The target is a transcriptional regulator from Eubacteriales that contains an XRE-family HTH domain; the sequence shown may be one domain of it.

Target: MTTGKKIKLIRTFRGLTQKELGDKSGIHEVAIRKYELGKNLPKPDQLRKIADALNVNVNALAEFDIQADGDVLPLLFAIDEVFSVELKDIDGEPGIFFKDKSLIQFLKDWQAMKELLAMGSQTMDNYNIWKTIRPSVTKVTHED

Starting antibody, VH then VL, each numbered sequentially along its own chain: VH: QVQLLESGAVLARPGTSVKISCKASGFDFRELDSHWVKQRPGQGLEWIGGNYFENGRTMYDPKFQGRVTITADTSTSTVFMELSSLRSEDTAVYYCARGVSGYFAYWGQGTLVTVSS VL: DIQMTQSPSSLSASVGDRVTITCKASQDIFGFLSWYQQKPEKAPKSLIYYPAFLIDGVPSRFSGSGSGTDYTLTISSLQPEDFATYYCLQGLRYLPTFGGGTKVEIK

Modelled complex:
């Protein structure tokens, strides 16, 4: 999904008009409309204001341009340095496995959400809402 | 300012049909899905059906399937619910609601339908 | 289809009391639950969505929580204007379903 489509989806899910989001973010309504239509891309400071107004992590609204393995492999290596990726072969197919409890639960939830989509049981809007909000509400806190 | 304005109260006879309207303003008409909710006197809320504009699907609760038709007219910013073969248990307030998927952010004022012999 | 069991069906409480209302879904709804307040002869009003985000203008004494099949609406300090009937709604699937409602009476 594009940044503009994510903004529109979360704004409407929250029951906000474009004017109301504009007022909350300090951005003119016309600019909000253009961002949602994909006619303009919000600059980083503008996107942060919108994310704050929508109460989501700014990275949840961002786009990732993935064209080749060079766009993905460095991210996988960076993830392994923090969360320790385990590689296993299941029935002749290699898989990536995580031991971090929050990532394991996310993967189980993600599998369930994908199955509901495949069965035609849930809306695409709900799936996209879940994907956009789920990262924003997840925080691993390590307390004694 | 979002507004959902429903049509006026209806007094109807058993076996007839009723068509209720809900005119929307203050938002892009198709950006929110459309729903209808029934409430009998002293009873809870009951979902009747909805129009999911993302994929053009109209869905109904099985209890109402075959007697209810939900339609929308984008040119007039109006959604409609038609209920046929009216019975005494159809006496209720009928709300229109708008929101994303199954979240109802905005509600109409309600339309009282009274079915009497 | 997903059944919603809301409890209690009614309760009486004093101003300042903490009030808890629960909804239980027949299957996991992944947080796709909302709460509505309805005063007599008025349309329902949205309070909370997914399951903890307050609608703008809703007092902070209202909070939502839960996951999986079990969800809770809490009013931390009941006020006279909170006399109403409260409904939960699951919106995971195409066929949203309401809980049976909870009538809150101030005493």
């Amino acid at each position: 999904m594009t940044t503009g489509k994510k903004i529109k989806l979360i704004r409407t899910f929250r029951g906000l008009t474009q004017k109301e989001l504009g007022d909350k973010s300090g951005i003119h309504e016309v600019a909000i409309r253009k961002y949602e239509l994909g006619k303009n891309l919000p600059k980083p400071d503008q996107l942060r204001k919108i994310a704050d107004a929508l109460n989501v992590n700014v990275n949840a609204l961002a786009e990732f341009d993935i064209q080749a393995d060079g766009d993905v492999l460095p991210l996988l290596f960076a993830i392994d340095e923090v969360f320790s990726v385990e590689l296993k072969d299941i029935d002749g197919e290699p898989g990536i496995f995580f031991k971090d409890k929050s990532l394991i639960q996310f993967l189980k939830d993600w599998q369930a959400m994908k199955e509901l989509l495949a069965m035609g049981s849930q809306t695409m809007d709900n799936y996209n809402i879940w994907k956009t909000i789920r990262p924003s509400v997840t925080k691993v806190t390590h307390e004694d | 300012q979002v507004q959902l304005l429903e049509s006026g109260a209806v007094l109807a006879r058993p076996g007839t049909s009723v068509k209720i309207s809900c005119k929307a303003s203050g938002f892009d008409f198709r950006e929110l899905d459309s729903h209808w909710v029934k409430q009998r006197p002293g009873q809870g809320l009951e979902w009747i059906g909805g129009n999911y504009f993302e994929n053009g699907r109209t869905m109904y609760d099985p209890k109402f399937q075959g007697r209810v038709t939900i339609t929308a007219d984008t040119s007039t910013s109006t959604v409609f619910m038609e209920l046929s073969s009216l019975r005494s248990e159809d006496t209720a307030v009928y709300y229109c609601a708008r929101g994303v998927s199954g979240y109802f952010a905005y509600w109409g004022q309600g339309t009282l339908v009274t079915v009497s012999s | 289809d997903i059944q919603m069991t809301q409890s209690p069906s009614s309760l009486s409480a004093s101003v300042g009391d903490r009030v808890t209302i629960t909804c239980k879904a027949s299957q996991d709804i992944f947080g796709f639950l909302s709460w509505y307040q309805q005063k007599p002869e008025k349309a329902p009003k949205s309070l909370i969505y997914y399951p903890a985000f307050l609608i703008d203008g809703v007092p902070s004494r209202f909070s939502g929580s839960g996951s999986g099949t079990d969800y809770t609406l809490t009013i931390s300090s009941l006020q006279p204007e909170d006399f109403a009937t409260y409904y939960c709604l699951q919106g995971l699937r195409y066929l949203p379903t309401f809980g049976g409602g909870t009538k809150v009476e101030i005493k």

No laboratory measurements stand behind what follows: the structures and the binding outcomes alike are computational predictions.

Problem: The first candidate carries two mutations, VH p.Asp33Val + VL p.Tyr94Phe. VH Asp33, in CDR-H1, makes no favorable contact and sits near the target's Asp125, a like charge. VL Tyr94, in CDR-L3, packs against the target loop at Ser121, Gln122 and Thr123. What happens when the first residue loses its charge and the second its hydroxyl?

Solution: The candidate ranks far lower than the starting design, which remains the current lead. Val33 finds no steady partner on the target, and Phe94 keeps Ser121 and Thr123 but loses Gln122. Elsewhere, VH Glu54 and VH Val100 each give up a packing contact. Removing a like-charge clash might be expected to help, so the contacts don't fully explain so large a drop, and the two mutations can't be separated.

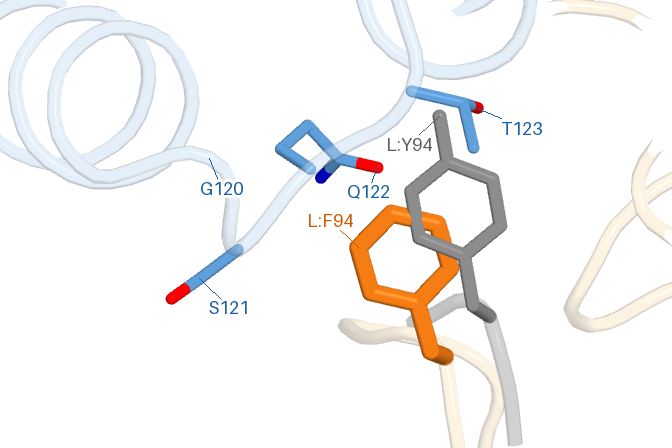
VL p.Tyr94Phe beside target residues Gly120, Ser121, Gln122 and Thr123, with the old side chain in gray, the new one in orange and the target in blue. In every panel, a dashed line is a polar contact in that particular model; the discussion ignores those that don't recur across predictions.

Problem: Now take a single mutation, VH p.Val100Phe, in CDR-H3. Val100 packs on the target's Thr12, Phe13 and Asp125. Does a large aromatic ring suit this spot better or worse than a small branched side chain?

Solution: This candidate is predicted to bind more tightly, and it becomes the current lead. Phe100 still packs on Phe13 and Asp125, lets go of Thr12, and reaches the target's Leu9 and Ile129. The likely reason is size: a larger nonpolar side chain covers more of a largely nonpolar patch between helices. The gain comes even though VH Tyr52 loses its packing on Thr123.

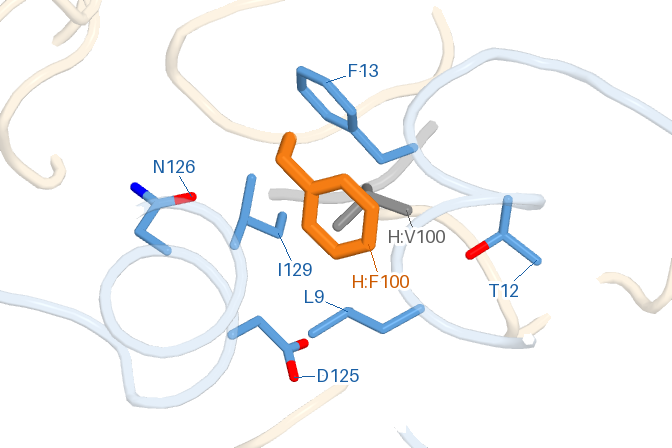
VH p.Val100Phe among target residues Leu9, Thr12, Phe13, Asp125, Asn126 and Ile129.

Problem: Next comes VH p.Ala105Gln + VL p.Leu92Gly. VH Ala105, in CDR-H3, lies near the target's Phe13, Arg14 and Gly15 with little real contact. VL Leu92, in CDR-L3, packs on Met113 and Leu116, and its backbone hydrogen-bonds to Gln122. One position gains a polar side chain while the other loses its side chain altogether. Where does the pair land?

Solution: Predicted affinity is higher, and the pair is carried forward as the current lead. The Gln105 side chain hydrogen-bonds to the target backbone at Thr12 and Phe13. Gly92 gives up the packing but keeps its backbone bond to Gln122. A plausible reading is that the new polar contacts outweigh the lost nonpolar ones, though the pair was never split.

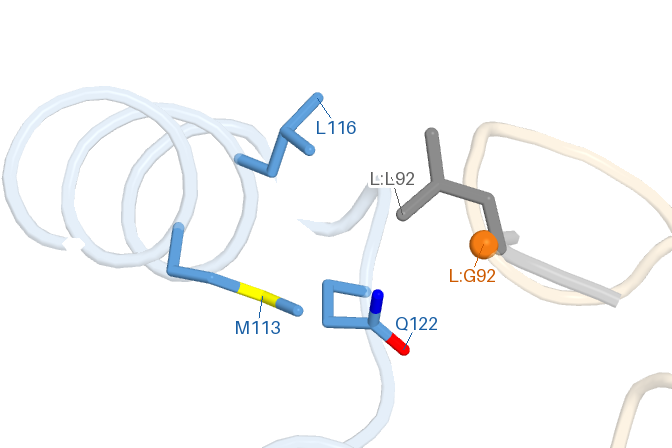
VL p.Leu92Gly beside target residues Met113, Leu116 and Gln122.

Problem: The next candidate is VH p.Glu54Asp + VL p.Phe30Asn. In CDR-H2, the Glu54 side chain hydrogen-bonds to the target backbone at Met124 and Asp125 and packs on both, despite the like charge of Asp125. In CDR-L1, Phe30 packs on Asp109, Ala112, Met113 and Leu116. Can a shorter acid and a small polar residue hold these places?

Solution: By the model, this candidate is less likely to bind, and the current lead stands. Asp54 keeps only its contacts with Asp125, and Asn30 keeps only Met113. Both replacements are smaller, which probably costs contact on each side. A new salt bridge from VH Asp28 to the target's Lys8 doesn't make up for it.

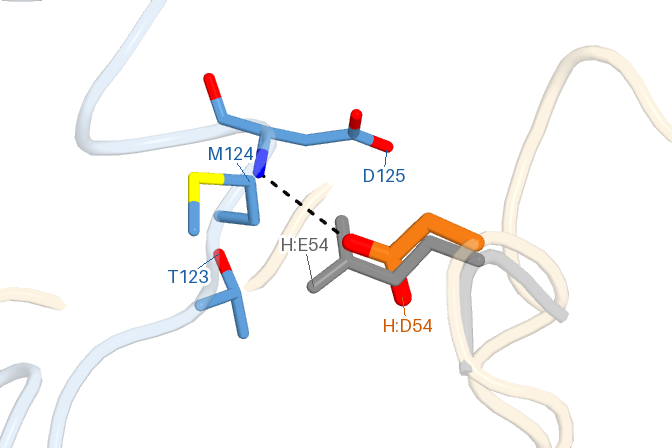
VH p.Glu54Asp beside target residues Thr123, Met124 and Asp125.

Problem: Consider VH p.Glu54Ala + VH p.Phe100Asn. Glu54 has the backbone bonds just described, and Phe100 now packs on the target's Leu9, Thr12, Phe13, Asp125 and Ile129. What follows if the first is cut back to a methyl group and the second becomes small and polar?

Solution: The candidate ranks far lower, so the current lead is kept. Ala54 is left with only a faint touch on Asp125, and Asn100 with little more on Thr12 and Phe13. The whole binding pose shifts, and VH Glu31 loses its salt bridge with Lys8. Losing an aromatic anchor and a hydrogen-bonding side chain together is a likely cause, but their shares are unknown.

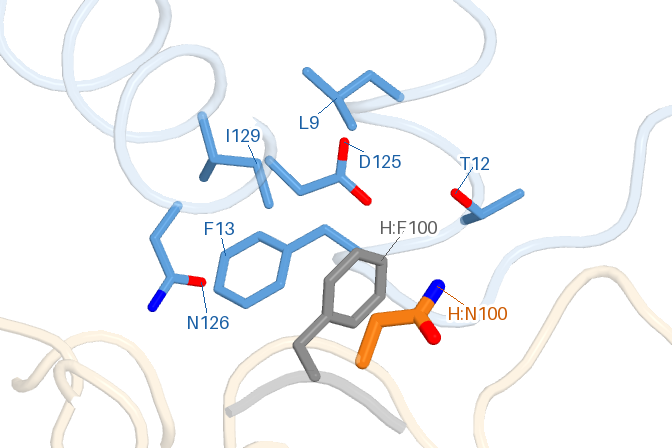
VH p.Phe100Asn among target residues Leu9, Thr12, Phe13, Asp125, Asn126 and Ile129.

Problem: Two light-chain positions change in VL p.Phe53Trp + VL p.Gly92Lys. Phe53, in CDR-L2, packs on the target's Arg14. Gly92 contributes its backbone bond to Gln122. Do a bigger ring and a long charged chain add anything?

Solution: This candidate is predicted to bind much more weakly, and the current lead doesn't change. Yet Trp53 keeps Arg14 and adds Asn55 and Ile133, while Lys92 packs on Leu116 and keeps the backbone bond. VL Phe30 and VL Phe32 each lose a contact, but that hardly accounts for the size of the fall. The contacts leave this result unexplained.

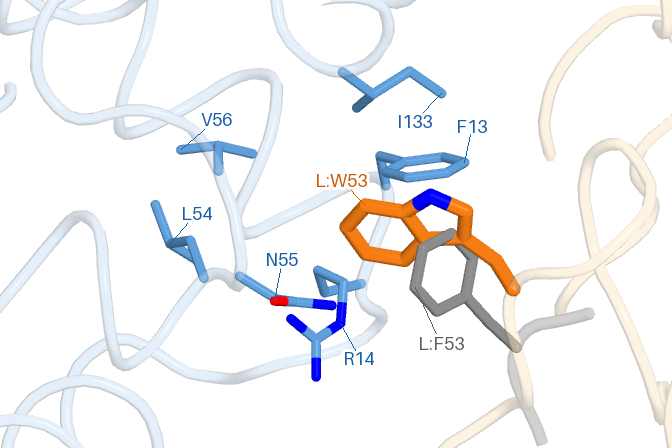
VL p.Phe53Trp among target residues Phe13, Arg14, Leu54, Asn55, Val56 and Ile133.

Problem: One mutation stands alone here, VL p.Gly91Tyr, in CDR-L3. Gly91 has no side chain and meets the target through a backbone hydrogen bond to Asn126. Is there room for a tyrosine?

Solution: Predicted affinity is lower, and Gly91 stays in the current lead. Tyr91 keeps the bond to Asn126, but its side chain gains no target contact of its own. Across the interface, VH Glu31 loses its salt bridge with Lys8 and VH Leu32 its packing on Thr12. The added bulk may be pushing the two partners into a less favorable fit.

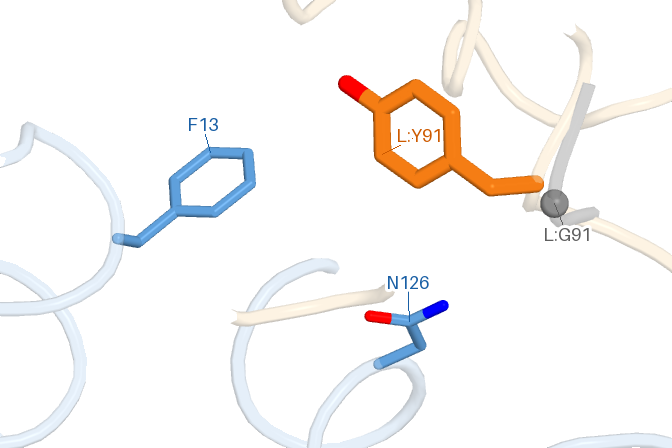
VL p.Gly91Tyr beside target residues Phe13 and Asn126.

Problem: Now try VH p.Glu31Asp + VL p.Tyr94Thr. Glu31, in CDR-H1, forms salt bridges with the target's Lys8 and Arg11 and packs on Lys8. Tyr94 packs on Ser121 and shares a backbone-to-backbone hydrogen bond with it. Both side chains become smaller. Does the interface suffer?

Solution: The candidate ranks higher and becomes the current lead. Asp31 keeps the salt bridge with Lys8 but loses Arg11. Thr94 keeps the backbone pairing, packs on Ser121 and Thr123, and its side chain hydrogen-bonds to the backbone of Gly120, Ser121 and Gln122. A small polar side chain seems well matched to this exposed loop backbone, although the credit can't be divided between the mutations.

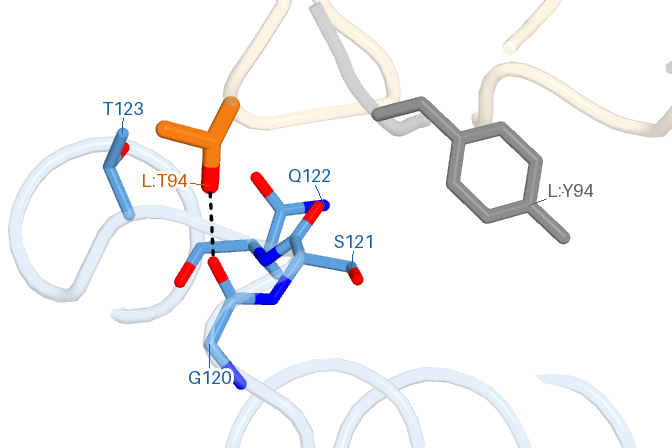
VL p.Tyr94Thr beside target residues Gly120, Ser121, Gln122 and Thr123, with the old binder laid onto the new pose.

Problem: The next pair is VH p.Arg57Phe + VL p.Phe53Asp. The Arg57 side chain, in CDR-H2, packs on the target's Gly120 and hydrogen-bonds to its backbone. Phe53 packs on Arg14. One position gives up a charge and the other takes one on. How does the balance fall?

Solution: The candidate ranks level with the current lead, which is retained. Phe57 has only slight contact with Gly120, whereas Asp53 forms a salt bridge with Arg14. VH Glu54 loses its backbone bonds, while neighboring VH Asn55 gains one to Met124. Gains and losses may simply cancel.

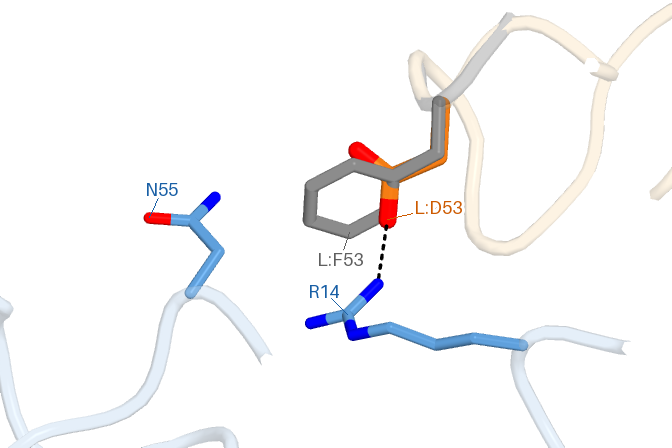
VL p.Phe53Asp beside target residues Arg14 and Asn55.

Problem: VH p.Ser101Tyr + VL p.Tyr49Gln comes next. Ser101, in CDR-H3, offers a backbone hydrogen bond to the target's Asn126. Tyr49, a framework residue, packs on Phe13 and Arg14 and hydrogen-bonds to Arg14. What becomes of these contacts when the aromatic ring appears at one site and vanishes from the other?

Solution: By the model, the candidate is less likely to bind, so the current lead holds. Tyr101 keeps its backbone bond and packs on Thr123. Gln49 still bonds to Arg14 and adds a bond to the Phe13 backbone, but no longer packs on Arg14. Meanwhile VH Phe100 loses Leu9 and VL Gly91 loses its bond to Asn126. Those losses may outweigh the local gains.

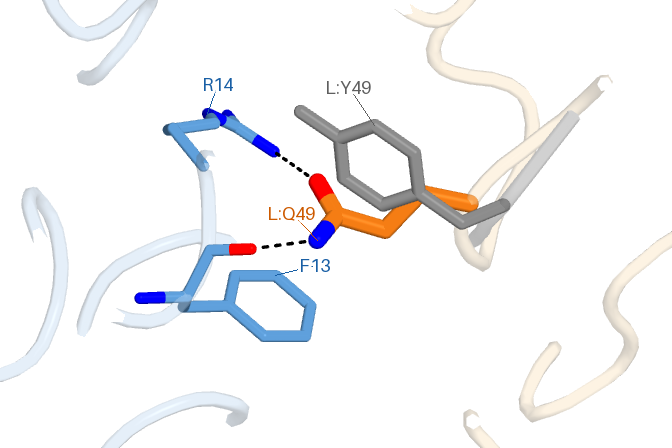
VL p.Tyr49Gln beside target residues Phe13 and Arg14.

Problem: What of two charged residues in CDR-L2, VL p.Tyr50Arg + VL p.Phe53Glu? Tyr50 packs on the target's Phe13 and Ile133, and Phe53 on Arg14.

Solution: Predicted affinity drops, and neither mutation is kept. Glu53 forms a salt bridge with Arg14, but Arg50 holds on to Phe13 alone, and VL Tyr49 stops packing on Arg14. A charged side chain is probably a poorer partner than an aromatic one for the nonpolar Phe13 and Ile133, though the pair was tested only together.

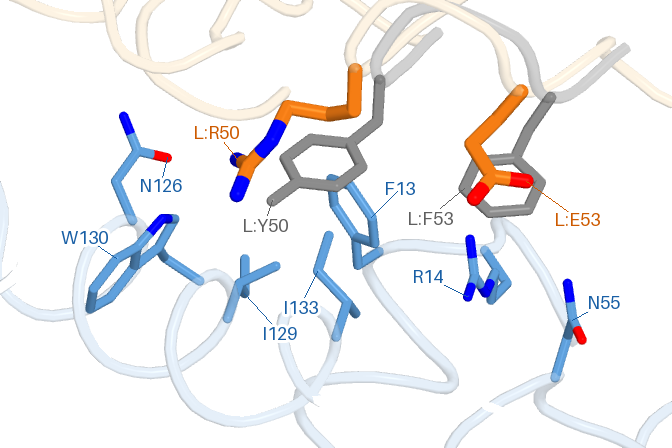
VL p.Tyr50Arg and VL p.Phe53Glu among target residues Phe13, Arg14, Asn55, Asn126, Ile129, Trp130 and Ile133.

Problem: Take VH p.Gln105Arg + VL p.Phe30Ile. The Gln105 side chain hydrogen-bonds to the backbone of the target's Thr12 and Phe13. Phe30 packs on Asp109, Ala112, Met113 and Leu116. Are a longer, charged chain and a nonpolar but non-aromatic one fair substitutes?

Solution: This candidate ranks far lower, and the current lead stays in place. Arg105 loses both hydrogen bonds and ends up close to Arg14 and Gly15 with little contact; Ile30 keeps only Asp109 and Met113. Putting a positive charge near the target's own Arg14 is a likely handicap, but the smaller Ile30 may matter as much.

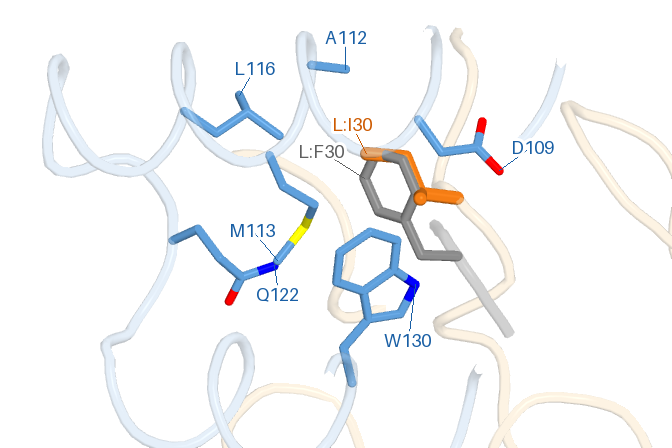
VL p.Phe30Ile among target residues Asp109, Ala112, Met113, Leu116, Gln122 and Trp130.

Problem: A single mutation returns to CDR-H1: VH p.Asp31Phe. Asp31 makes one contact, its salt bridge with the target's Lys8. Would a broad nonpolar ring serve better than a charge?

Solution: It is predicted to bind more weakly, and Asp31 remains in the current lead. Phe31 packs on Lys8, Leu9 and Thr12, so it touches more residues than Asp31 does. What it can't do is pair with the positive charge of Lys8, and that is the likely cost.

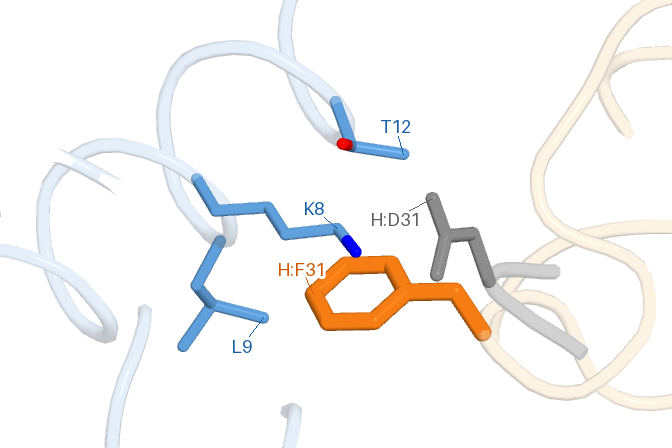
VH p.Asp31Phe beside target residues Lys8, Leu9 and Thr12.

Problem: VL p.Tyr49Asn + VL p.Phe53Leu removes two aromatic rings at once. Tyr49 packs on the target's Phe13 and Arg14 and hydrogen-bonds to Arg14; Phe53 packs on Arg14. How much do the rings matter?

Solution: The candidate ranks lower, and the current lead is unchanged. Asn49 keeps Phe13 but loses both contacts with Arg14. Leu53 packs on Phe13 as well as Arg14, so the visible loss is mostly at position 49. The shorter Asn side chain is a reasonable suspect, not a proven one.

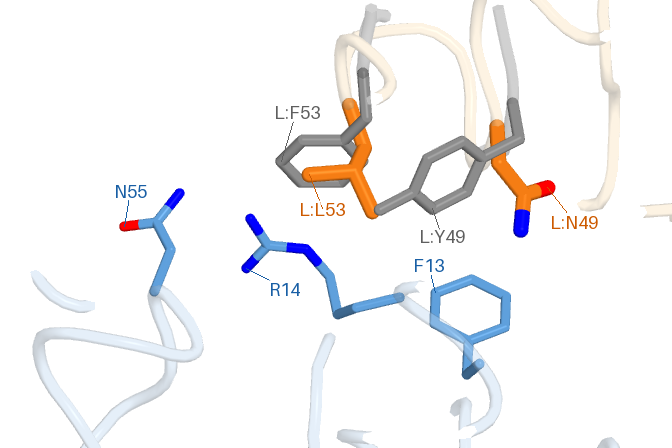
VL p.Tyr49Asn and VL p.Phe53Leu beside target residues Phe13, Arg14 and Asn55.

Problem: Position 101 of CDR-H3 is tested by itself in VH p.Ser101His. Ser101 gives a backbone hydrogen bond to the target's Asn126. Does a larger ring-bearing side chain improve on it?

Solution: No; predicted affinity is lower, and Ser101 is kept. His101 retains the backbone bond and packs on Thr123. However, VH Phe100 loses Leu9, and the VL Thr94 side chain loses its bond to the Gly120 backbone. The extra bulk may disturb better contacts nearby.

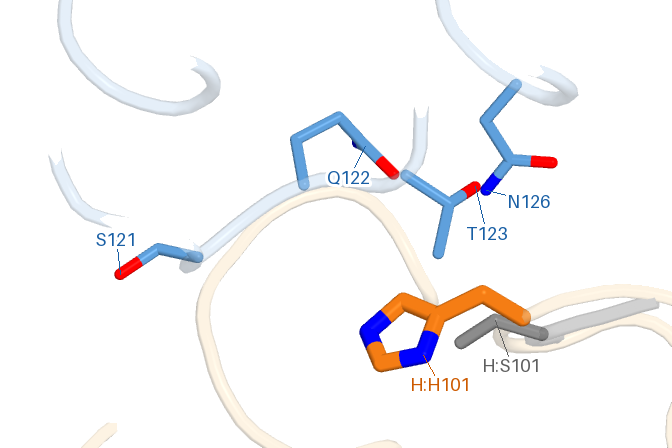
VH p.Ser101His beside target residues Ser121, Gln122, Thr123 and Asn126.

Problem: VH p.Leu32Ala + VL p.Phe30Met trims one nonpolar residue and swaps another for a flexible one. Leu32, in CDR-H1, packs on the target's Thr12. Phe30 packs on Asp109, Ala112, Met113 and Leu116. Is nonpolar character enough?

Solution: The model makes this candidate far less likely to bind, and the current lead is retained. Ala32 has no steady contact with the target, and Met30 packs only on Met113. Lost nonpolar contact on both chains is the probable reason, with the shares unresolved.

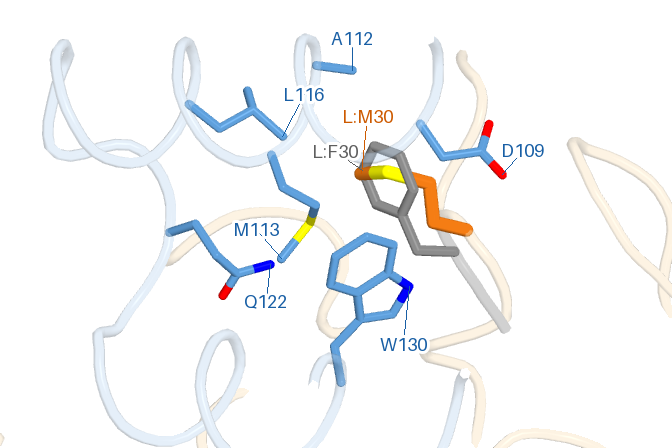
VL p.Phe30Met among target residues Asp109, Ala112, Met113, Leu116, Gln122 and Trp130.

Problem: Consider VL p.Tyr49Trp + VL p.Thr94Asn. Tyr49 packs on the target's Phe13 and Arg14 and hydrogen-bonds to Arg14. Thr94 packs on Ser121 and Thr123, pairs backbone to backbone with Ser121, and bonds through its side chain to the backbone of Gly120, Ser121 and Gln122. Can a larger ring and a different small polar residue do the same work?

Solution: The candidate ranks lower, and the current lead survives. Trp49 keeps the packing but not the hydrogen bond to Arg14. Asn94 keeps the backbone pairing and gains a side-chain bond to Ser121, but loses its reach to Gly120 and Gln122. Fewer polar contacts at both positions probably account for the result.

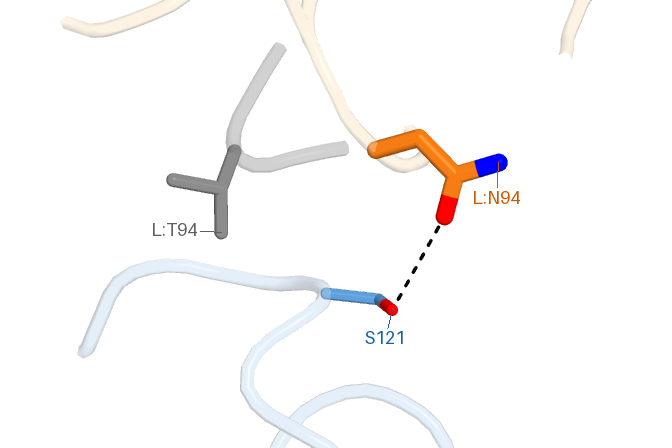
VL p.Thr94Asn beside target residue Ser121, with the old binder laid onto the new pose.

The overall best is therefore the lead set by VH p.Glu31Asp + VL p.Tyr94Thr, which also carries VH p.Val100Phe, VH p.Ala105Gln and VL p.Leu92Gly. It ranks far higher than the starting design, and its computed interface is confident.

Final design, VH then VL: VH: QVQLLESGAVLARPGTSVKISCKASGFDFRDLDSHWVKQRPGQGLEWIGGNYFENGRTMYDPKFQGRVTITADTSTSTVFMELSSLRSEDTAVYYCARGFSGYFQYWGQGTLVTVSS VL: DIQMTQSPSSLSASVGDRVTITCKASQDIFGFLSWYQQKPEKAPKSLIYYPAFLIDGVPSRFSGSGSGTDYTLTISSLQPEDFATYYCLQGGRTLPTFGGGTKVEIK

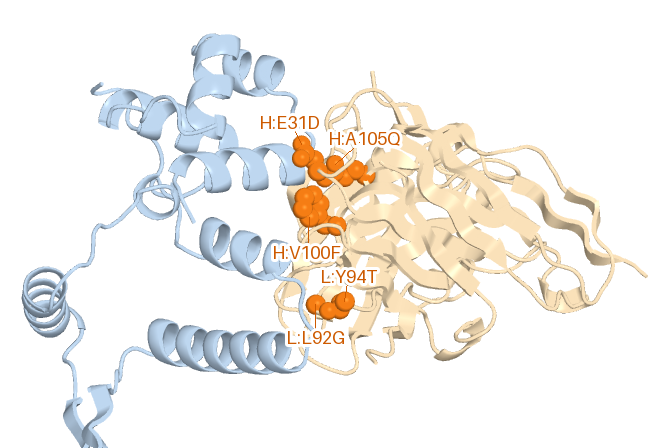
The whole final complex, with the target in pale blue, the binder in pale orange and the side chains that differ from the start as orange spheres.

What does this target want from a binder? The predictions favor a large aromatic residue at VH 100, set against Leu9, Thr12, Phe13, Asp125 and Ile129; the step from Val to Phe, tested alone, is the clearest lesson here. They favor an acid at VH 31 to pair with Lys8, since Phe alone ranks lower there. At VH 105, Gln reaches the target backbone, whereas Arg does not. At VH 54, Glu looks better than Asp or Ala, but neither was tested alone.

On the light chain, Phe30 appears to be an anchor on the helix around Met113: Asn, Ile and Met all come with losses, each alongside another mutation. Tyr49 both packs on and bonds to Arg14, and Gln, Asn and Trp all fall short in pairs. Thr94 suits the loop from Gly120 to Thr123. Position 53 is more open, as Asp there ranks level in its pair, while Trp, Glu and Leu appear only in losing pairs.

The predictions advise against bulk where the backbone does the work: Tyr at VL 91 and His at VH 101 each rank lower alone. Nor is counting contacts enough, because several candidates gain new ones and still rank lower.